# Fitting a minibinder to a four-helix bundle

The binder covers a patch on the side of a four-helix bundle protein from an Omnitrophica bacterium. The patch is mostly helical, with hydrophobic side chains lying among polar and acidic ones.

Target sequence: MQEASYKKLIAYQKSFDLVKRVYKLTGSFPKAELYGIVSQIRRASVSVPINIAEGYMRGTKEYRQFLKIALGSSAEVETLLCLSKELNFVSSLEYEKIYGINLEVIDHIHK

Starting binder, 71 residues: SEFSLDRLLRRLEYLPMSVGLLESFLRVVKQKAGKSESTERKVERFLRKKLKHHPEADRERIMRRLREVFS

Folding the sequences together gives this model.
């Protein structure tokens, strides 16, 4: 099968990496957060590549609308990472790494 | 860097928040924020804005947790 062209987008590739890192990071969070931070940050992270891909596949008119949704979801990821750091679930080193990947996603969405 | 309730509230201003996430937020407040009446009122105003469209049971649950944090 020919690979879909949106998979070549740097924003998509970085956002997929973001999802994997968020799932790995939150796997160690306390059980009390399962329906709090874990649920919300995972949902927000998955929304990013999905909306990039859907916008791309729908075409020029709708692309901007879906990229706006993806940006909103990346902002949610950033905020929830900050909350996770404040609760000491994430080391400063881990925070900076994932924060940096999320910033790259945002930058590539803006082009 | 140093904890700032005002900065956290600004970051959360436009974030849709489930009951579970509001409880996570209150855990941060319990651990990091001062216990003054002015801080409690500020947090209460924030929670009431976030709970505007939540069921009454959710509002009661979260307001009970707020009281526990500042007791």

Every structure here is a model, and computation rather than experiment decides whether a change strengthens, weakens or maintains binding.

At the outset, the binder's helix 1 lies against target Thr79, Cys82 and Leu83, while its helix 2 meets target Glu33, Ile37, Gln40, Leu80, Leu83, Glu86 and Leu87. Each step makes one or more substitutions in the running best, initially the starting binder, and is compared with it.

## Helix 2 and the middle of the patch

Step 1 combines L21V, R27Q and K32E, and scores far below the starting binder. Binder Leu21 had rested on target Ile37, Gln40 and Leu80, while binder Arg27 and Lys32 formed salt bridges with target Glu33 and Glu86. The variant cannot be placed reliably. Losing both positive charges and putting an acid near Glu86 may be responsible, but the effects are not separable.

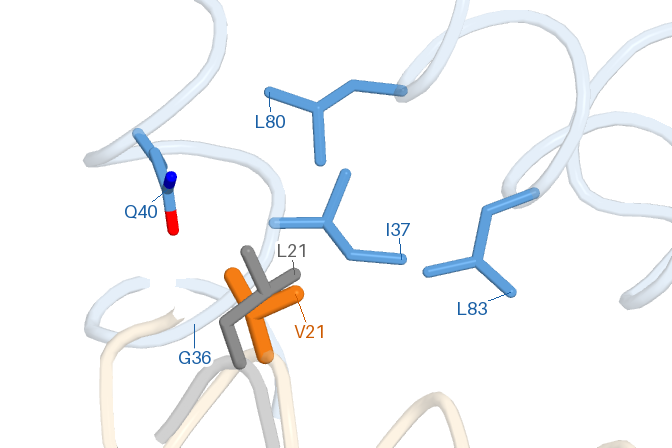
L21V near target Ile37, Gln40 and Leu80, with the old side chain in gray, the new one in orange and target residues in blue. Throughout, dashed lines are the polar contacts of just the one model drawn; a bond that most other predictions lack is treated as absent in the text.

In step 2, L21T alone scores above the starting binder. Binder Thr21 gives up leucine's contacts and settles against target Thr79 as the binder shifts. Binder Pro16 reaches target Ala75, and binder Arg11 trades its salt bridge with target Glu78 for a hydrogen bond to target Tyr95. The smaller, partly polar side chain may permit a better overall seating. L21T is carried forward.

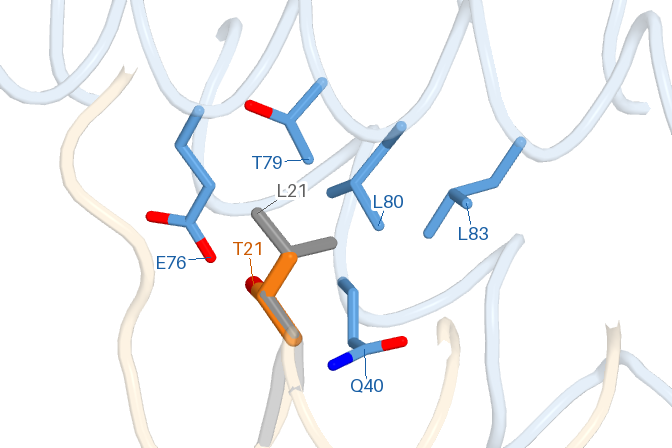
L21T near target Thr79 and Leu80, with the old binder laid onto the new pose.

## Helix 1, its flanking loops and the helix 2 face

Step 3, with L8V, L15I and S18M, falls far below the running best. Binder Leu8 had covered target Leu83, binder Leu15 lay on target Glu78 and Thr79, and binder Ser18 only grazed target Glu76. No dependable binding arrangement emerges. Shorter reach at 8, altered branching at 15 or added bulk at 18 could each spoil the fit.

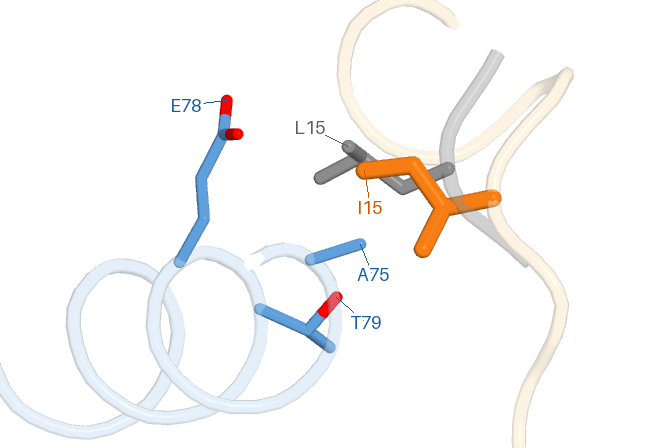
L15I beside target Ala75, Glu78 and Thr79.

F3M, step 4, scores below the running best. Binder Phe3, in the loop before helix 1, leans on target Glu86, whereas methionine finds no lasting contact. Binder Lys32 gains a salt bridge to Glu86, apparently without compensating. A flat, rigid ring may lie along the glutamate's carbon chain better than a flexible side chain does.

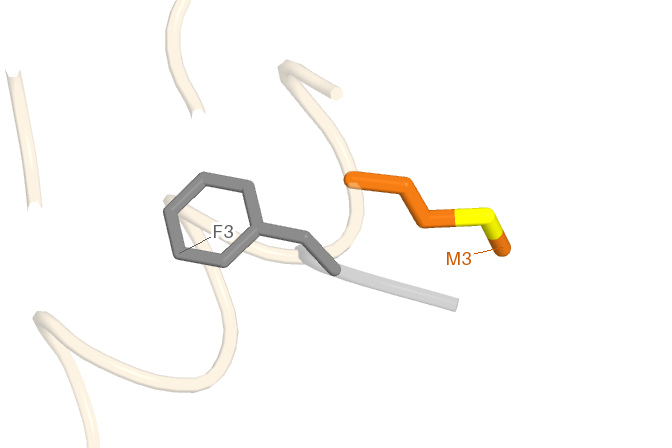
F3M, with the old binder laid onto the new pose and no target residue near enough to draw.

Step 5 brings L8F, R11N and R27Y, and lands far below the running best. The substitutions replace binder Leu8 on target Leu83, binder Arg11 on target Cys82 and Tyr95, and binder Arg27 opposite target Glu33. The placement becomes uncertain. Asparagine lacks arginine's reach and tyrosine lacks its charge, though neither can be singled out.

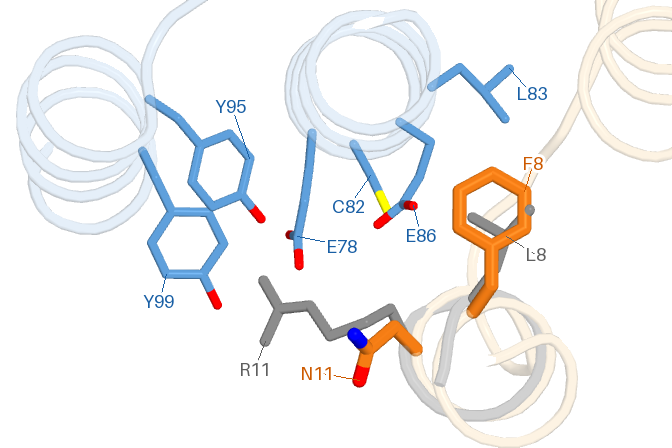
R11N and L8F near target Cys82, Leu83 and Tyr95, with the variant laid onto the earlier pose.

S4N, R7N and K32I make up step 6, which scores far below the running best. Binder Ser4 had no persistent contact, but binder Arg7 paired with target Glu86 and binder Lys32 touched target Leu87. The model offers no trustworthy pose. Removing positive charge near Glu86 is a plausible cause.

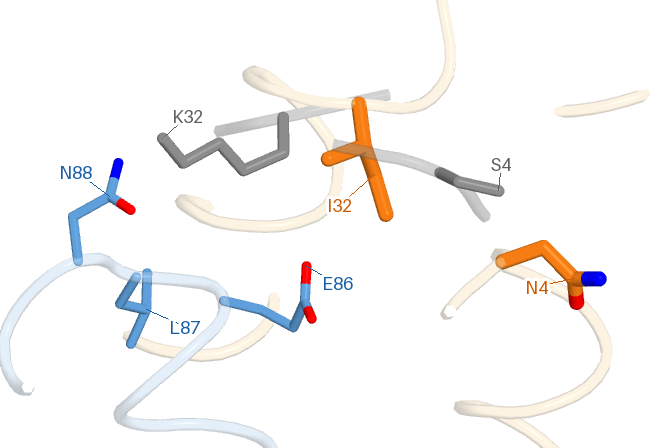
K32I and S4N, with target Glu86, Leu87 and Asn88.

With L15F, P16G and F25M, step 7 also comes in far below the running best. Binder Leu15 had contacted target Glu78 and Thr79, binder Pro16 target Ala75, and binder Phe25 target Leu83. How the variant would sit is unresolved. Glycine may loosen a loop that proline stiffened, while the other substitutions reshape the packing surface.

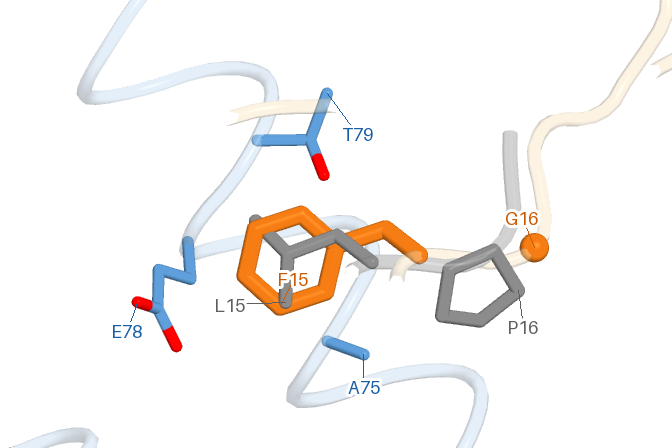
L15F and P16G beside target Ala75, Glu78 and Thr79.

## Helix 2 opposite target Glu33 and Gln40

Step 8 tests R27Q alone, and it scores below the running best. Binder Arg27 forms a salt bridge with target Glu33, but the shorter, neutral glutamine holds no contact in this setting. New contacts from binder Ser18 to target Glu76 and binder Thr21 to target Leu80 do not seem to offset the loss.

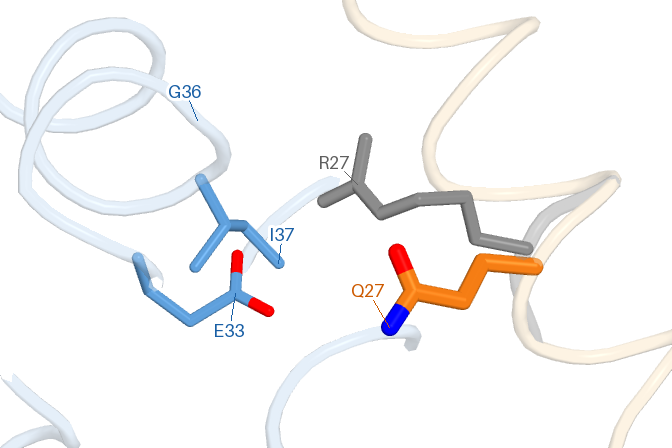
R27Q near target Glu33, Gly36 and Ile37.

In step 9, S24Q scores about level with the running best. Binder Gln24 keeps serine's hydrogen bond to target Gln40 and adds packing against it. Elsewhere, binder Val28 gains target Glu86 while binder Arg11 loses target Cys82. A longer polar side chain fits without evident benefit, so Ser24 stays.

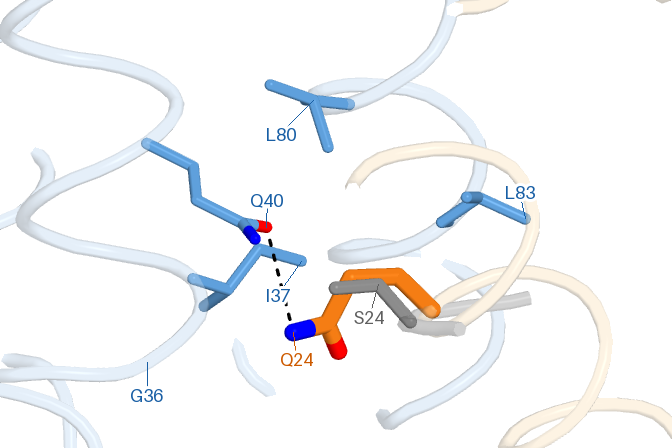
S24Q among target Ile37, Gln40, Leu80 and Leu83.

## The loops and helix 1 around target Thr79

L15I by itself, step 10, scores below the running best. Binder Leu15 touches target Glu78 and Thr79, while isoleucine touches Glu76 and Thr79 in a shifted pose. Hydrogen bonds form to target Gln40 and Gly36, but binder Arg11, Pro16 and Met17 lose their links to target Tyr95, Ala75 and Thr79, respectively. Isoleucine branches closer to the backbone, which may push the loop into a less favorable position.

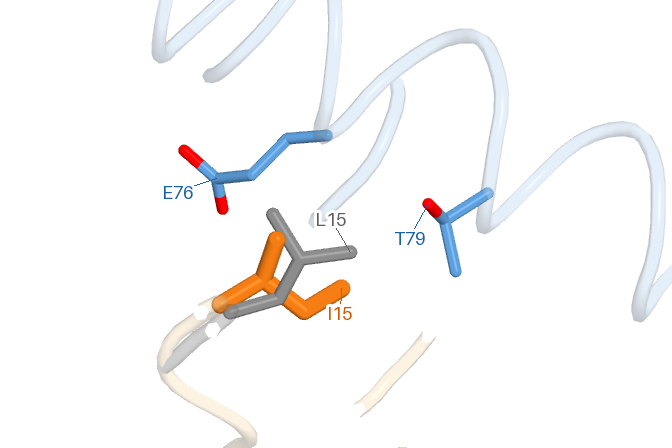
L15I beside target Glu76 and Thr79, with the old binder laid onto the new pose.

Step 11 joins F3M, L8P and L12Y, and scores far below the running best. Binder Phe3 had rested on target Glu86, binder Leu8 on target Leu83, and binder Leu12 on target Thr79 and Cys82. No convincing complex is predicted. F3M is already unfavorable alone, proline tends to break helices, and tyrosine may crowd the space leucine occupied.

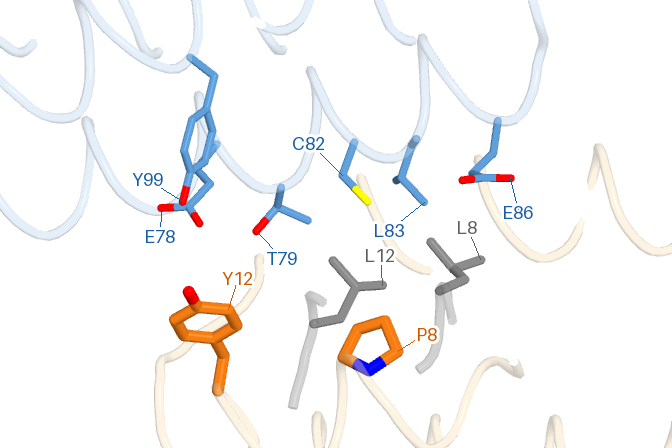
L12Y and L8P near target Thr79, Cys82 and Leu83, with the variant laid onto the earlier pose.

## Helix 2 along target Ile37, Leu83 and Leu87

Step 12, S24I, scores above the running best. Binder Ser24 offered a hydrogen bond to target Gln40, whereas isoleucine packs against target Ile37, Gln40 and Leu83. Binder Thr21 also reaches target Leu80, and binder Ser18 bonds to target Glu76. Since glutamine made little difference here, the gain probably comes from covering hydrophobic surface rather than from size alone. S24I is kept.

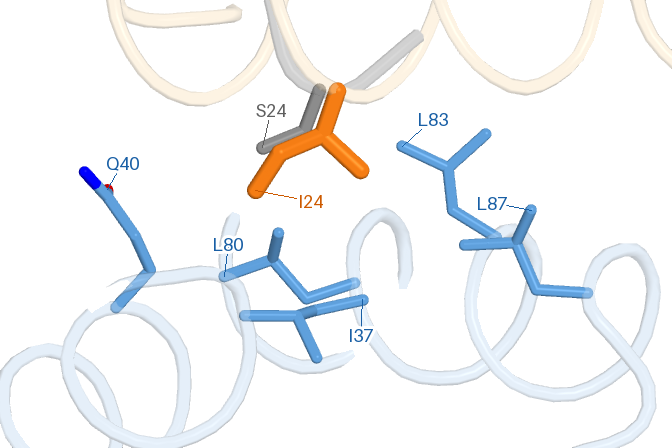
S24I among target Ile37, Gln40, Leu80, Leu83 and Leu87.

R27Q, T39N and E40R together, step 13, score above the running best. Binder Gln27 replaces the salt bridge with a hydrogen bond to target Glu33 and also lies against target Leu87. Binder positions 39 and 40, in helix 3, make no regular contact before or after, while binder Arg11 regains its salt bridge to target Glu78.

R27Q alone lost ground in step 8, so context evidently matters. Binder Ile24 may now position the glutamine better, or the helix 3 substitutions may act indirectly. All three substitutions are carried forward, with the credit unassigned.

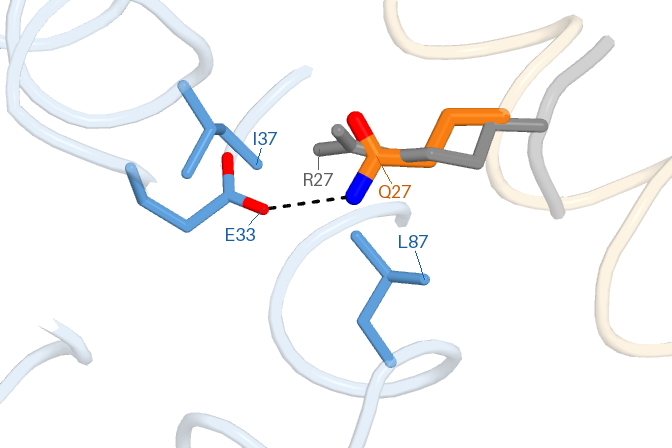
R27Q beside target Glu33, Ile37 and Leu87.

## The margins of the interface and beyond

Step 14 introduces L15A, V19A and E23L, and scores above the running best. Binder Ala15 only brushes target Thr79, where leucine had packed on Glu78 and Thr79. Binder positions 19 and 23 remain clear of the target, and binder Arg11 moves from target Glu78 to Cys82. These contacts do not explain the gain, though they suggest that bulk at 15 is dispensable. All three substitutions are retained.

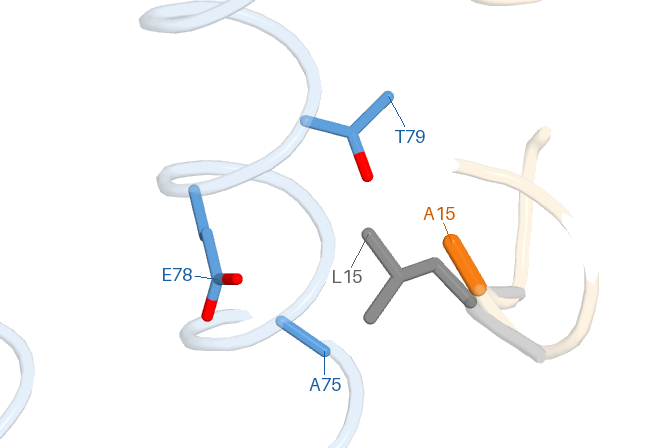
L15A near target Ala75, Glu78 and Thr79.

E13K, step 15, scores about even with the running best. Neither glutamate nor lysine at this position in the binder's helix 1 engages the target consistently, which may be why reversing the charge matters little. Binder Glu13 stays.

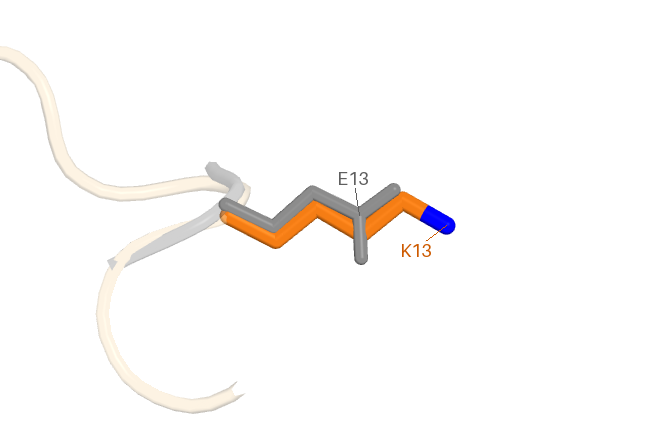
E13K, with no target residue near enough to draw.

In step 16, G34E, R59Q and I62V leave the score essentially unchanged. Binder position 34 is in a loop, and 59 and 62 are in helix 4. None has a stable target contact before or after, consistent with the neutral result, and the substitutions are not kept.

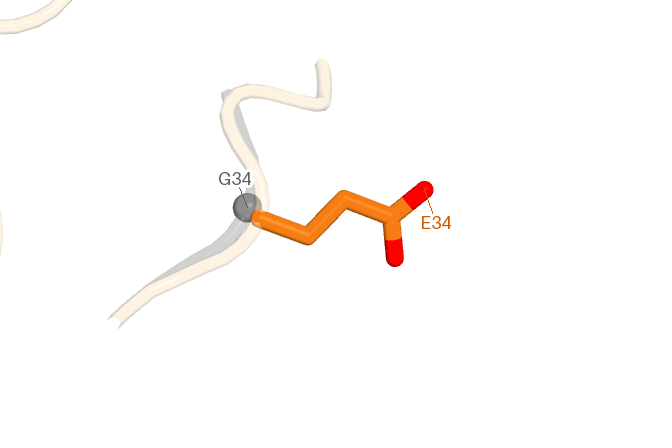
G34E, with no target residue within drawing range.

## Helices 1 and 2 across the patch

Step 17, with R11K, P16I and K32G, scores far below the running best. Binder Lys11 still touches target Cys82, but binder Ile16 loses proline's contact with target Ala75, and binder Gly32 loses lysine's hydrogen bond to the backbone of target Glu86. Binder Leu8 also leaves target Leu83. Weakening both ends of the patch at once may account for the drop.

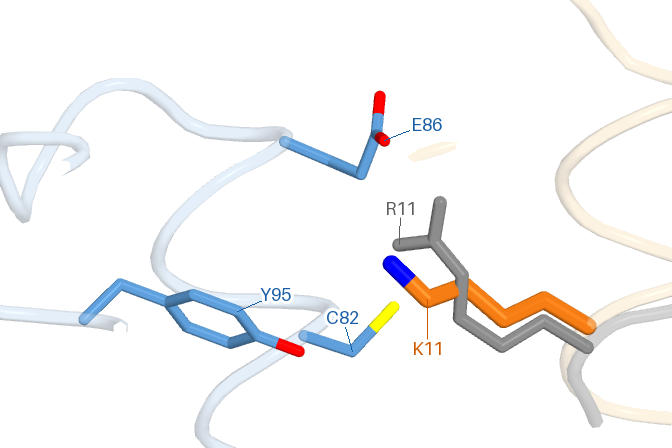
R11K near target Cys82, Glu86 and Tyr95.

L8R, R11L and T21F, step 18, come out far below the running best. The binder shifts, and its Arg8 pairs with target Glu78 and bonds to Thr79, where leucine had covered Leu83. Binder Leu11 leaves target Cys82 for Leu71, Gly72, Ala75 and Ile106. Binder Phe21 packs on target Glu76, Thr79 and Leu80 but cannot supply threonine's hydrogen bond to Glu76. Binder Leu12, Pro16 and Met17 lose their former partners. The new contacts appear to be a poor exchange for the earlier seating.

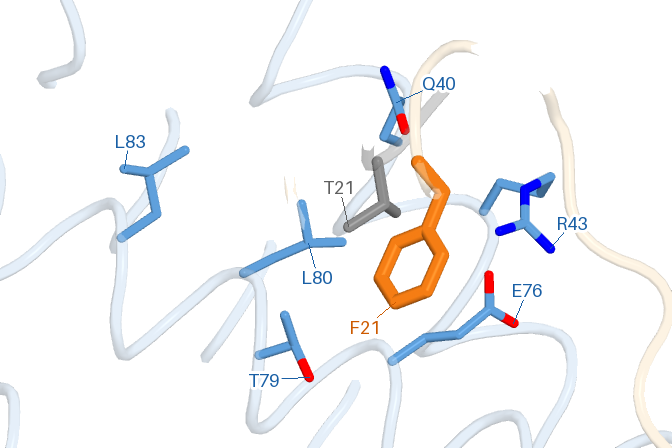
T21F near target Glu76, Thr79 and Leu80.

## What this target wants from a binder

The overall best is the design from step 14. It carries L15A, V19A, T21 from L21T, E23L, S24I, R27Q, T39N and E40R, scores far above the start, and has a confidently modelled interface.

Final binder: SEFSLDRLLRRLEYAPMSAGTLLIFLQVVKQKAGKSESNRRKVERFLRKKLKHHPEADRERIMRRLREVFS

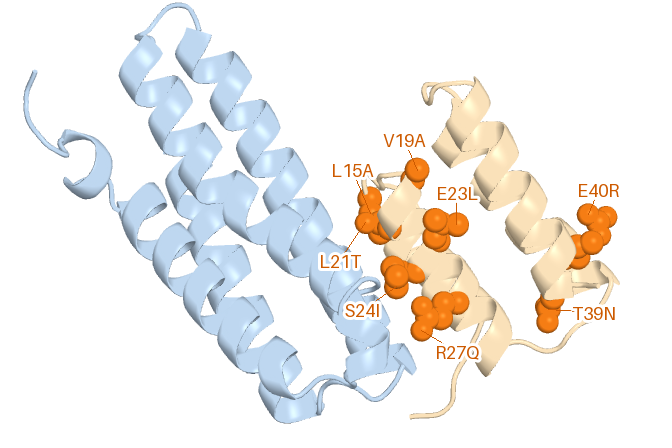
The final complex, with the target pale blue, the binder pale orange and side chains that differ from the start as orange spheres.

The predictions favor hydrophobic cover over target Ile37, Leu80, Leu83 and Leu87. Binder Leu8, Ile24, Phe25 and Val28 converge on Leu83, and isoleucine at 24 does better than either polar residue tried. At binder position 21 they favor small, partly polar threonine, which in the final model touches target Leu80 and bonds to target Glu76, as does binder Ser18.

Around this center, they favor an aromatic ring at binder position 3 against target Glu86, and a long polar side chain at 27 facing target Glu33, with the choice of arginine or glutamine depending on context. Binder Arg11 on target Cys82, Leu12 and Met17 on Thr79, Pro16 on Ala75 and Lys32 at Glu86 complete the interface, although none was tested alone.

The predictions argue against methionine at binder position 3 and isoleucine at 15, where alanine is accommodated. Less certainly, because the substitutions came in groups, they discourage replacing binder Leu8 or Pro16, putting a large ring at 21, or removing positive charge near target Glu86. Above all, they disfavor adding local contacts at the expense of the binder's seating across the whole patch.